# Antibody mutations against a Yersinia putative exported protein

Target, a putative exported protein from Yersinia: MAQPYAQEITRAQSLNLQKVGTVSAQVFGSPMDIEAEIKRRANASGAPYYLIIMMSDSVYPGIWYANALLYK

Starting antibody Fv, numbered sequentially along each chain: VH: EVQLVESGGGLVQPGGSLRLSCAASGFTFSNYAIHWVRQAPGKGLEWVARIRPSSGETRYADSVKGRFTISADTSKNTAYLQMNSLRAEDTAVYYCAKLIDIRDDDLSNVWGQGTLVTVSS VL: DIQMTQSPSSLSASVGDRVTITCRASQDISLKKNNGLAWYQQKPGKAPKLLIYWGDILESGVPSRFSGSGSGTDFTLTISSLQPEDFATYYCQQIKKLPWTFGQGTKVEIK

The two are predicted to dock like this:
């Protein structure tokens, strides 16, 4: 099965994988907008899997920040 | 290698002033918040101040507001803590640190070795 | 401000023991996918060292015997099998809302 894009995984799924990096993003909008941007950055990294470990607009309402770990 | 190095600590009388420096290397200084955290002898950690060099945004703990000023010189990759109207309770080891922050895209955590400030007659 | 309260203030344990340190926030510090909490280790005369961030993510190079758990207001640092090098003071920190605040510390002494 060929997979040109990174797949979001769960914490449980990550336990058997090797961490290879991180990506972070910020966007104005909704939780869907930041999740989409994290996916775009994970795709650009070339890693097959990512796990979002932080998502928040607690600093500025409506401005979303996120971090994800990258796995292979 | 990411490094933070503090300097400028020393002995000062109550009411006096002192300027601490935090020299950064190994990362893009302007992109990340720089914090000062202090620890009085035998006590816990107390956050003091933060600057985001790219915007100049500053924040202070209530205990130092109006007396301390954090600043940054991006051309020198250096943050400063100007401490005025010093009191005995300001006696502490002062650390500069790059801490985990919701707004940062680098998840590294880096502390200097600390510089001692003693406020005593 | 969000106050962080650690328990116990100190403890004594033997090498090999399971050690549990708790941290309670005065307000909910949860985020969308995690919690705004970090754990630090500090040895005498040294700067604090990050162990765990976002509640349960182990920092690179930190031994797997360290783990973080909990959510909302109640959090736990666990050392599954205490080693001689784990003698230190441990601090929690909230990272949800300024000002950043630390717990008062927990000193772990080896019997």

All structures and mutation effects here come from computation, not experiment.

## Candidate 1

Problem: Light L31, in CDR-L1, rests against target S56. Is the L31Q variant predicted to retain less affinity than the running best, the starting design?

Solution: Yes, it retains less. Glutamine only grazes target M54, M55, S56 and S58, and the heavy chain loses its hydrogen bonds to target Y60. A polar amide may settle poorly here.

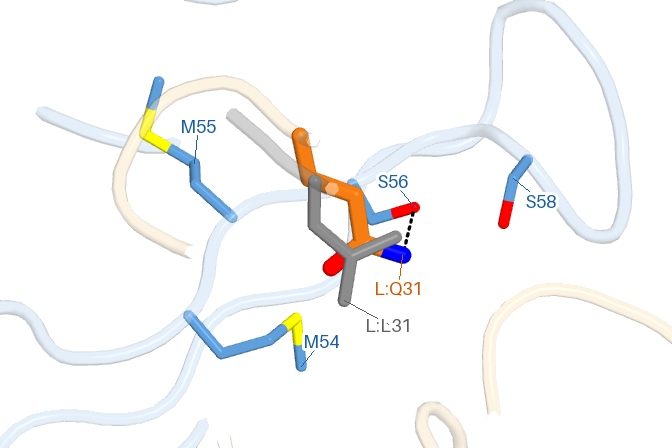
Light L31Q near target M54, M55, S56 and S58, with the old side chain gray, the new one orange and the target blue. Only one of the repeated predictions is pictured each time, with dashes for its possible hydrogen bonds; the text goes by what most predictions agree on, which may be fewer bonds.

## Candidate 2

Problem: Heavy R103, in CDR-H3, lies against target V59, Y60 and Y65 and hydrogen-bonds to Y60. Would predicted binding be better or worse after R103N?

Solution: Much worse. Asparagine keeps both tyrosines but loses V59 and the hydrogen bond, probably because it is short and polar. Light K33 also loses its salt bridge to target E8.

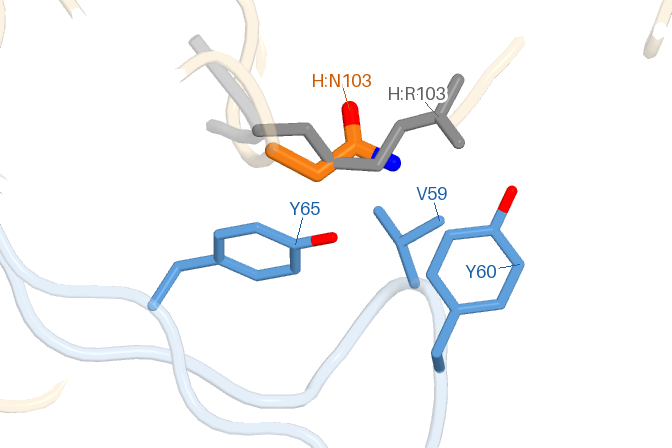
Heavy R103N near target V59, Y60 and Y65.

## Candidate 3

Problem: Heavy D105 makes a backbone hydrogen bond with target S24, and heavy L107 touches target T22 and N67. Light Y53 and I57 meet target I53, with I57 also reaching L69. Rank heavy D105I and L107V plus light Y53F and I57S against the running best: which should bind more strongly?

Solution: The running best, by a wide predicted margin. The variant cannot be placed reliably on the target, and no single mutation can be blamed.

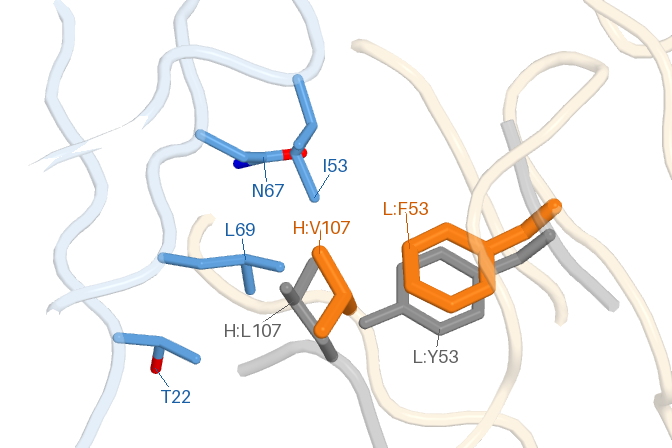
Heavy L107V and light Y53F near target T22, I53, N67 and L69.

## Candidate 4

Problem: Light L31 contacts target S56. Does L31M represent a predicted improvement in binding?

Solution: Yes, and it becomes the running best. Methionine keeps the S56 contact, while hydrogen bonds to target Y60 and I53 disappear elsewhere. The contacts do not explain the gain, though a flexible nonpolar chain may fit more comfortably.

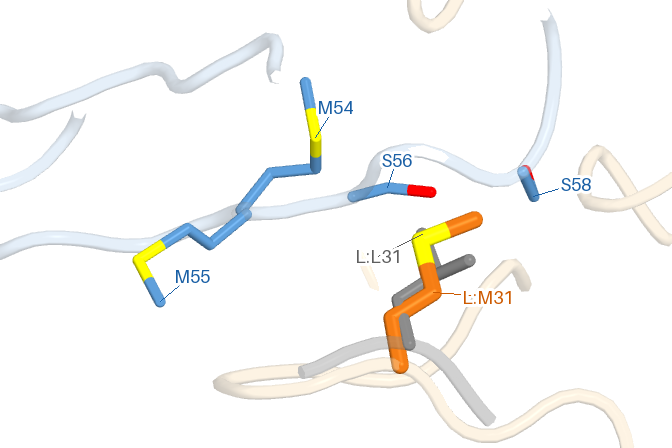
Light L31M near target M54, M55, S56 and S58.

## Candidate 5

Problem: Heavy I102, in CDR-H3, nestles against target M54, V59 and Y65. Is I102L expected to retain less affinity than the running best?

Solution: Yes, far less. Leucine keeps only V59, and light W54 loses its hydrogen bond to target N67. These side chains are isomers, so this hydrophobic patch appears sensitive to where the branch lies.

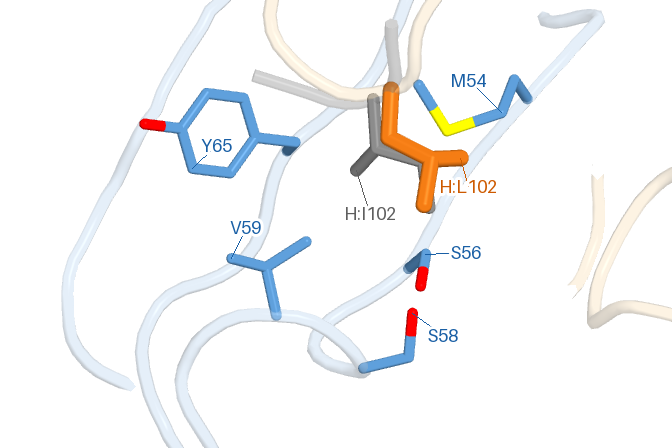
Heavy I102L near target M54, S56, S58, V59 and Y65.

## Candidate 6

Problem: Light Y53, a framework residue, leans on target I53. Would modelled binding be better or worse after Y53H?

Solution: Considerably worse. Histidine scarcely reaches I53, and the bond from light W54 to target N67 is lost. A smaller, more polar ring probably covers the isoleucine poorly.

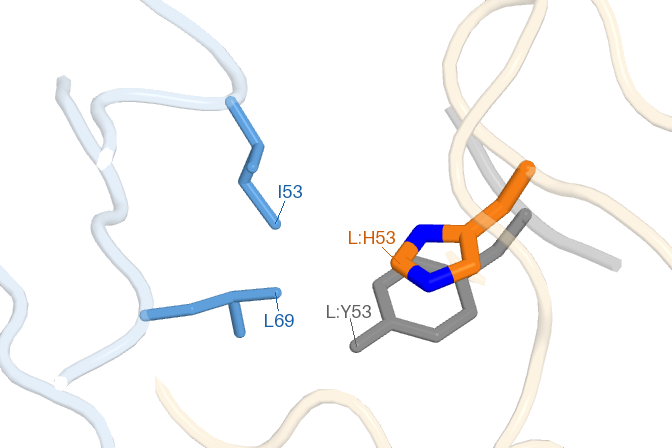
Light Y53H near target I53 and L69.

## Candidate 7

Problem: Heavy D105, in CDR-H3, now only brushes target S24. Rank D105S against the running best: which is predicted to bind more strongly?

Solution: Neither; they look equivalent, and D105 stays. Serine makes a backbone hydrogen bond with S24, as aspartate did initially, suggesting that the negative charge contributes little.

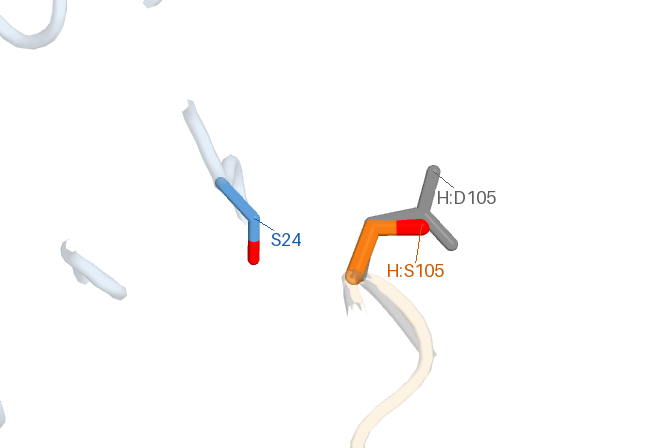
Heavy D105S near target S24.

## Candidate 8

Problem: Light M31 sits against target S56. Does M31G improve computed binding?

Solution: No, it is a large regression. Glycine makes no lasting contact with the target. Removing the side chain likely leaves a gap and may loosen CDR-L1.

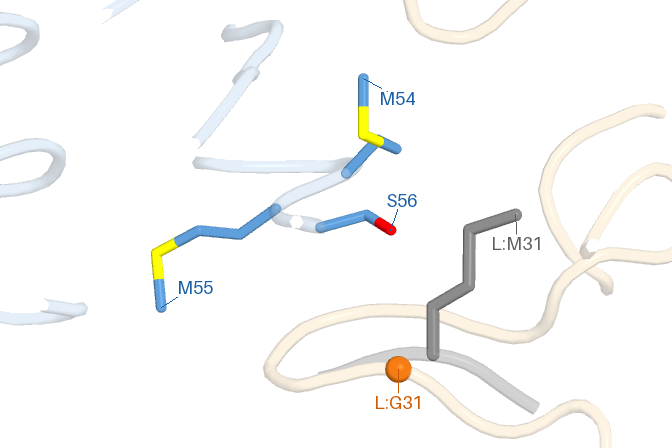
Light M31G near target M54, M55 and S56.

## Candidate 9

Problem: Heavy L107, in CDR-H3, spans target strand residues T22 and N67. Is L107V predicted to retain less affinity than the running best?

Solution: Yes, much less. Valine keeps N67 but seems too short to reach T22 as well. Light W54 also loses its hydrogen bond to target N67.

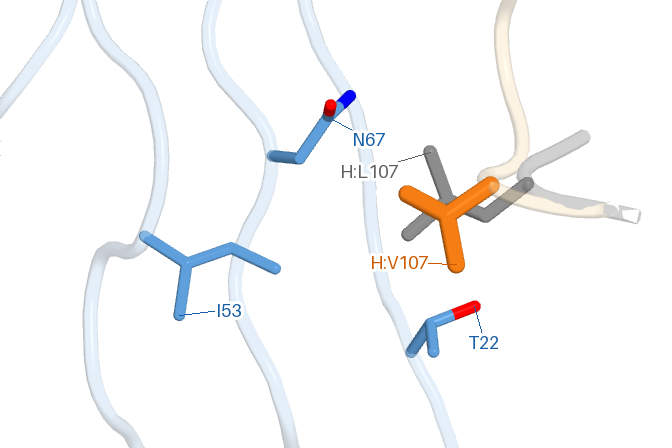
Heavy L107V near target T22, I53 and N67.

## Candidate 10

Problem: Heavy L107 touches target T22 and N67. Should the antibody bind better or worse after L107M?

Solution: Worse, by prediction. Methionine keeps both contacts and adds target I53, although light D56 loses its packing against target R11. The contacts offer no clear explanation; leucine's compact branch may simply fit better.

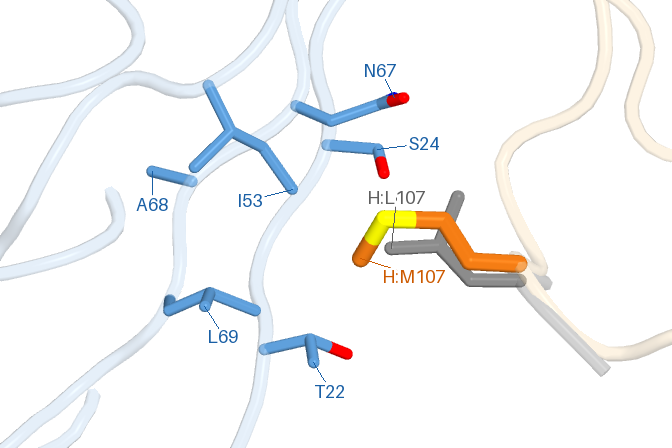
Heavy L107M near target T22, S24, I53, N67, A68 and L69.

## Candidate 11

Problem: Heavy I102 meets target M54, V59 and Y65, and light Y53 meets target I53. Light D56 forms a salt bridge with target R11, while light S60 skims target K19. Rank heavy I102T plus light Y53V, D56E and S60N against the running best: which should bind more strongly?

Solution: The running best is predicted to be far stronger. The variant finds no dependable binding position. Shrinking two side chains that cover hydrophobic surface could contribute, but the mutations are not separated.

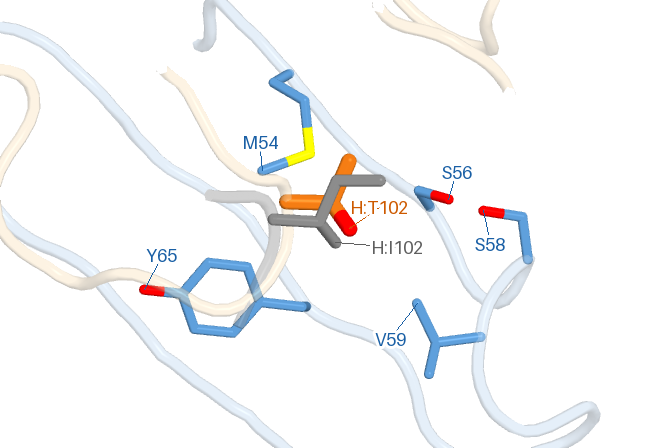
Heavy I102T near target M54, S56, S58, V59 and Y65.

## Candidate 12

Problem: Light N34, in CDR-L1, touches target I53 and M54 and hydrogen-bonds to the backbone of M55. Does N34I represent a predicted improvement in binding?

Solution: No, a severe regression, and the complex becomes uncertain. Despite the hydrophobic neighbours, this position probably needs a polar group: isoleucine's side chain cannot bond to the strand's backbone.

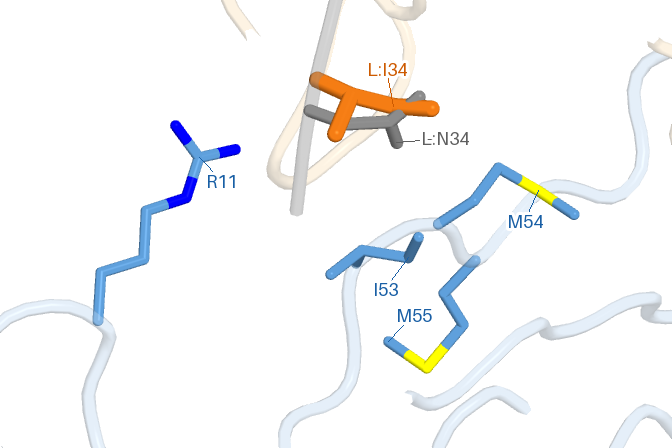
Light N34I near target R11, I53, M54 and M55.

## Candidate 13

Problem: Heavy L107 lies across target T22 and N67. Is L107Y expected to retain less affinity than the running best?

Solution: Yes, far less. Tyrosine keeps only N67, light Y53 leaves target I53, and light W54 loses its bond to N67. The ring may crowd these neighbours. Together with valine and methionine, this suggests a narrow tolerance for size and shape.

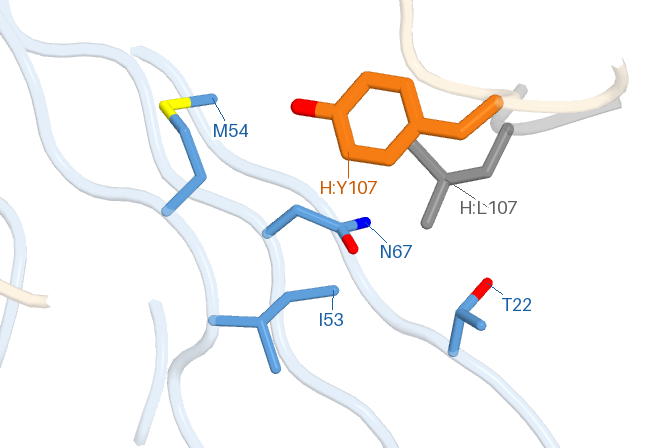
Heavy L107Y near target T22, I53, M54 and N67.

## Candidate 14

Problem: Light K33, in CDR-L1, forms salt bridges with target E8 and E35, makes a backbone hydrogen bond with R11, and rests on I52 and M55. Would predicted binding be better or worse after K33R?

Solution: Better, so this becomes the running best. Arginine has the same partners, leaving the reason uncertain. Its broad guanidinium group may engage the glutamates more effectively.

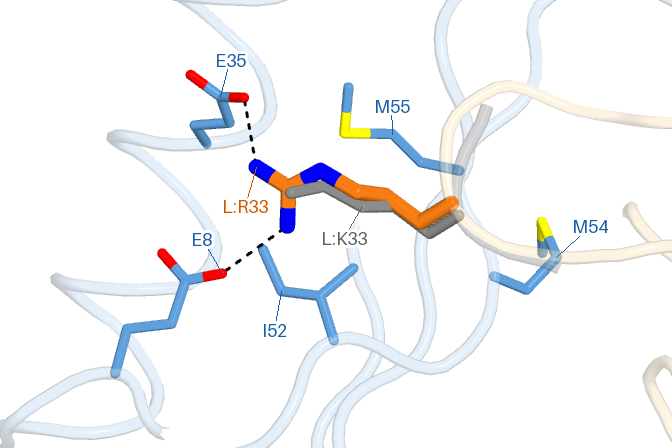
Light K33R near target E8, E35, I52, M54 and M55.

## Candidate 15

Problem: Heavy D105 makes a backbone hydrogen bond with target S24, and heavy L107 contacts target T22 and N67. Light R33 engages target E8, E35, R11, I52 and M55, while light L58 grazes target K19. Rank heavy D105P and L107I plus light R33Y and L58V against the running best: which should bind more strongly?

Solution: The running best, by far, in the prediction. No convincing complex emerges. Tyrosine cannot form salt bridges and proline constrains a loop, but neither effect is isolated.

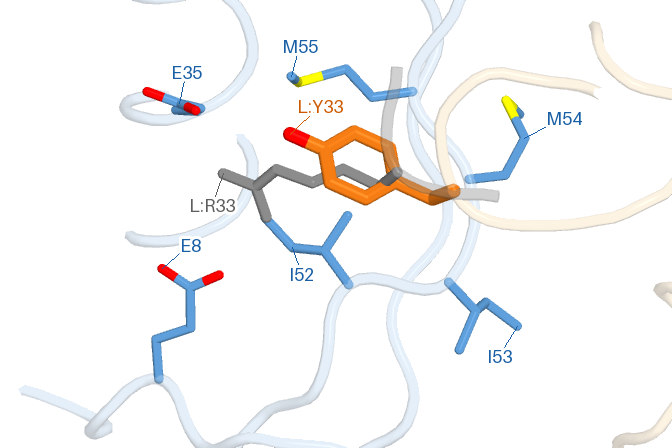
Light R33Y near target E8, E35, I52, I53, M54 and M55.

## Candidate 16

Problem: Light K32 touches target M55 and W64 and bonds backbone to backbone with M55. Light R33 engages target E8, E35, R11, I52 and M55. Heavy S54 and light L98 make no persistent contact. Does heavy S54K with light K32Y, R33K and L98D improve predicted binding?

Solution: Yes, and all four carry forward. Light Y32 keeps lysine's contacts and adds target P31. Light K33 keeps I52 and M55 and gains a backbone bond to M55, but lacks the salt bridges and the R11 bond. Heavy K54 and light D98 stay clear of the target. An aromatic ring beside proline and tryptophan plausibly helps, as might the extra backbone pairing, but no mutation can be credited alone.

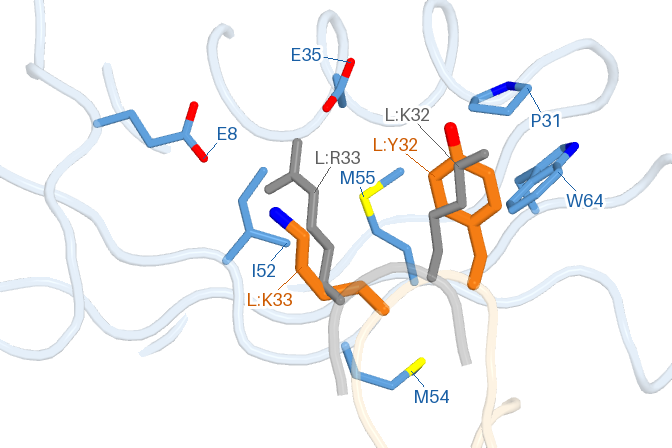
Light R33K and K32Y near target E8, P31, E35, I52, M54, M55 and W64.

## Candidate 17

Problem: Heavy R103 now contacts target V59 and Y65. Is R103I predicted to retain less affinity than the running best?

Solution: No, it retains about the same, and R103 stays. Isoleucine covers both residues and adds Y60. Given asparagine's earlier result, nonpolar contact with V59 seems more important than charge.

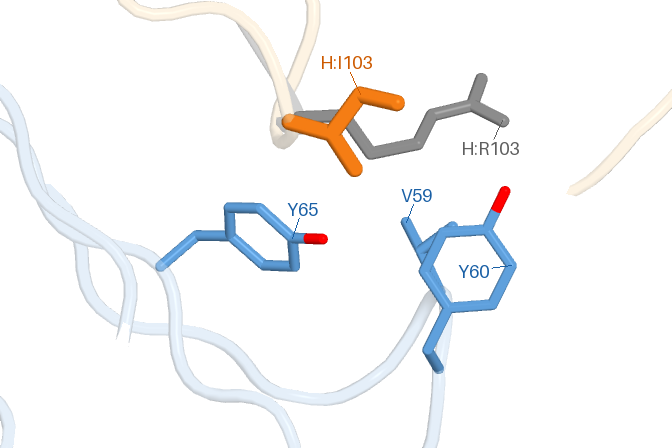
Heavy R103I near target V59, Y60 and Y65.

## What this target wants from a binder

Candidate 16 is the best overall, predicted to bind far better than the start. It carries heavy S54K and light L31M, K32Y and L98D.

Final design: VH: EVQLVESGGGLVQPGGSLRLSCAASGFTFSNYAIHWVRQAPGKGLEWVARIRPKSGETRYADSVKGRFTISADTSKNTAYLQMNSLRAEDTAVYYCAKLIDIRDDDLSNVWGQGTLVTVSS VL: DIQMTQSPSSLSASVGDRVTITCRASQDISMYKNNGLAWYQQKPGKAPKLLIYWGDILESGVPSRFSGSGSGTDFTLTISSLQPEDFATYYCQQIKKDPWTFGQGTKVEIK

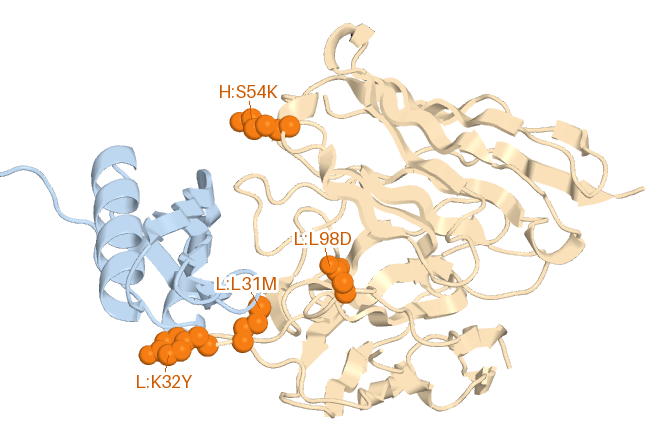
The final complex, with the target pale blue, the binder pale orange and side chains that differ from the start as orange spheres.

The predictions favor a CDR-L1 that pairs with the backbone of the target's I53–M55 strand. That means methionine at light 31, tyrosine at 32 in the combination tested, lysine or arginine at 33, and asparagine at 34. The best design retains light Y53, W54 and I57 over target I53, with W54 bonding to target N67 and light D56 pairing with target R11.

In CDR-H3, they favor closely fitted hydrophobic side chains: heavy I102 against target M54, V59 and Y65, and heavy L107 across target T22 and N67. Heavy 103 accepts arginine or isoleucine, and heavy 105 aspartate or serine.

They argue against glutamine or glycine at light 31, isoleucine at light 34, histidine at light 53, asparagine at heavy 103, and even conservative replacements of heavy I102 or L107.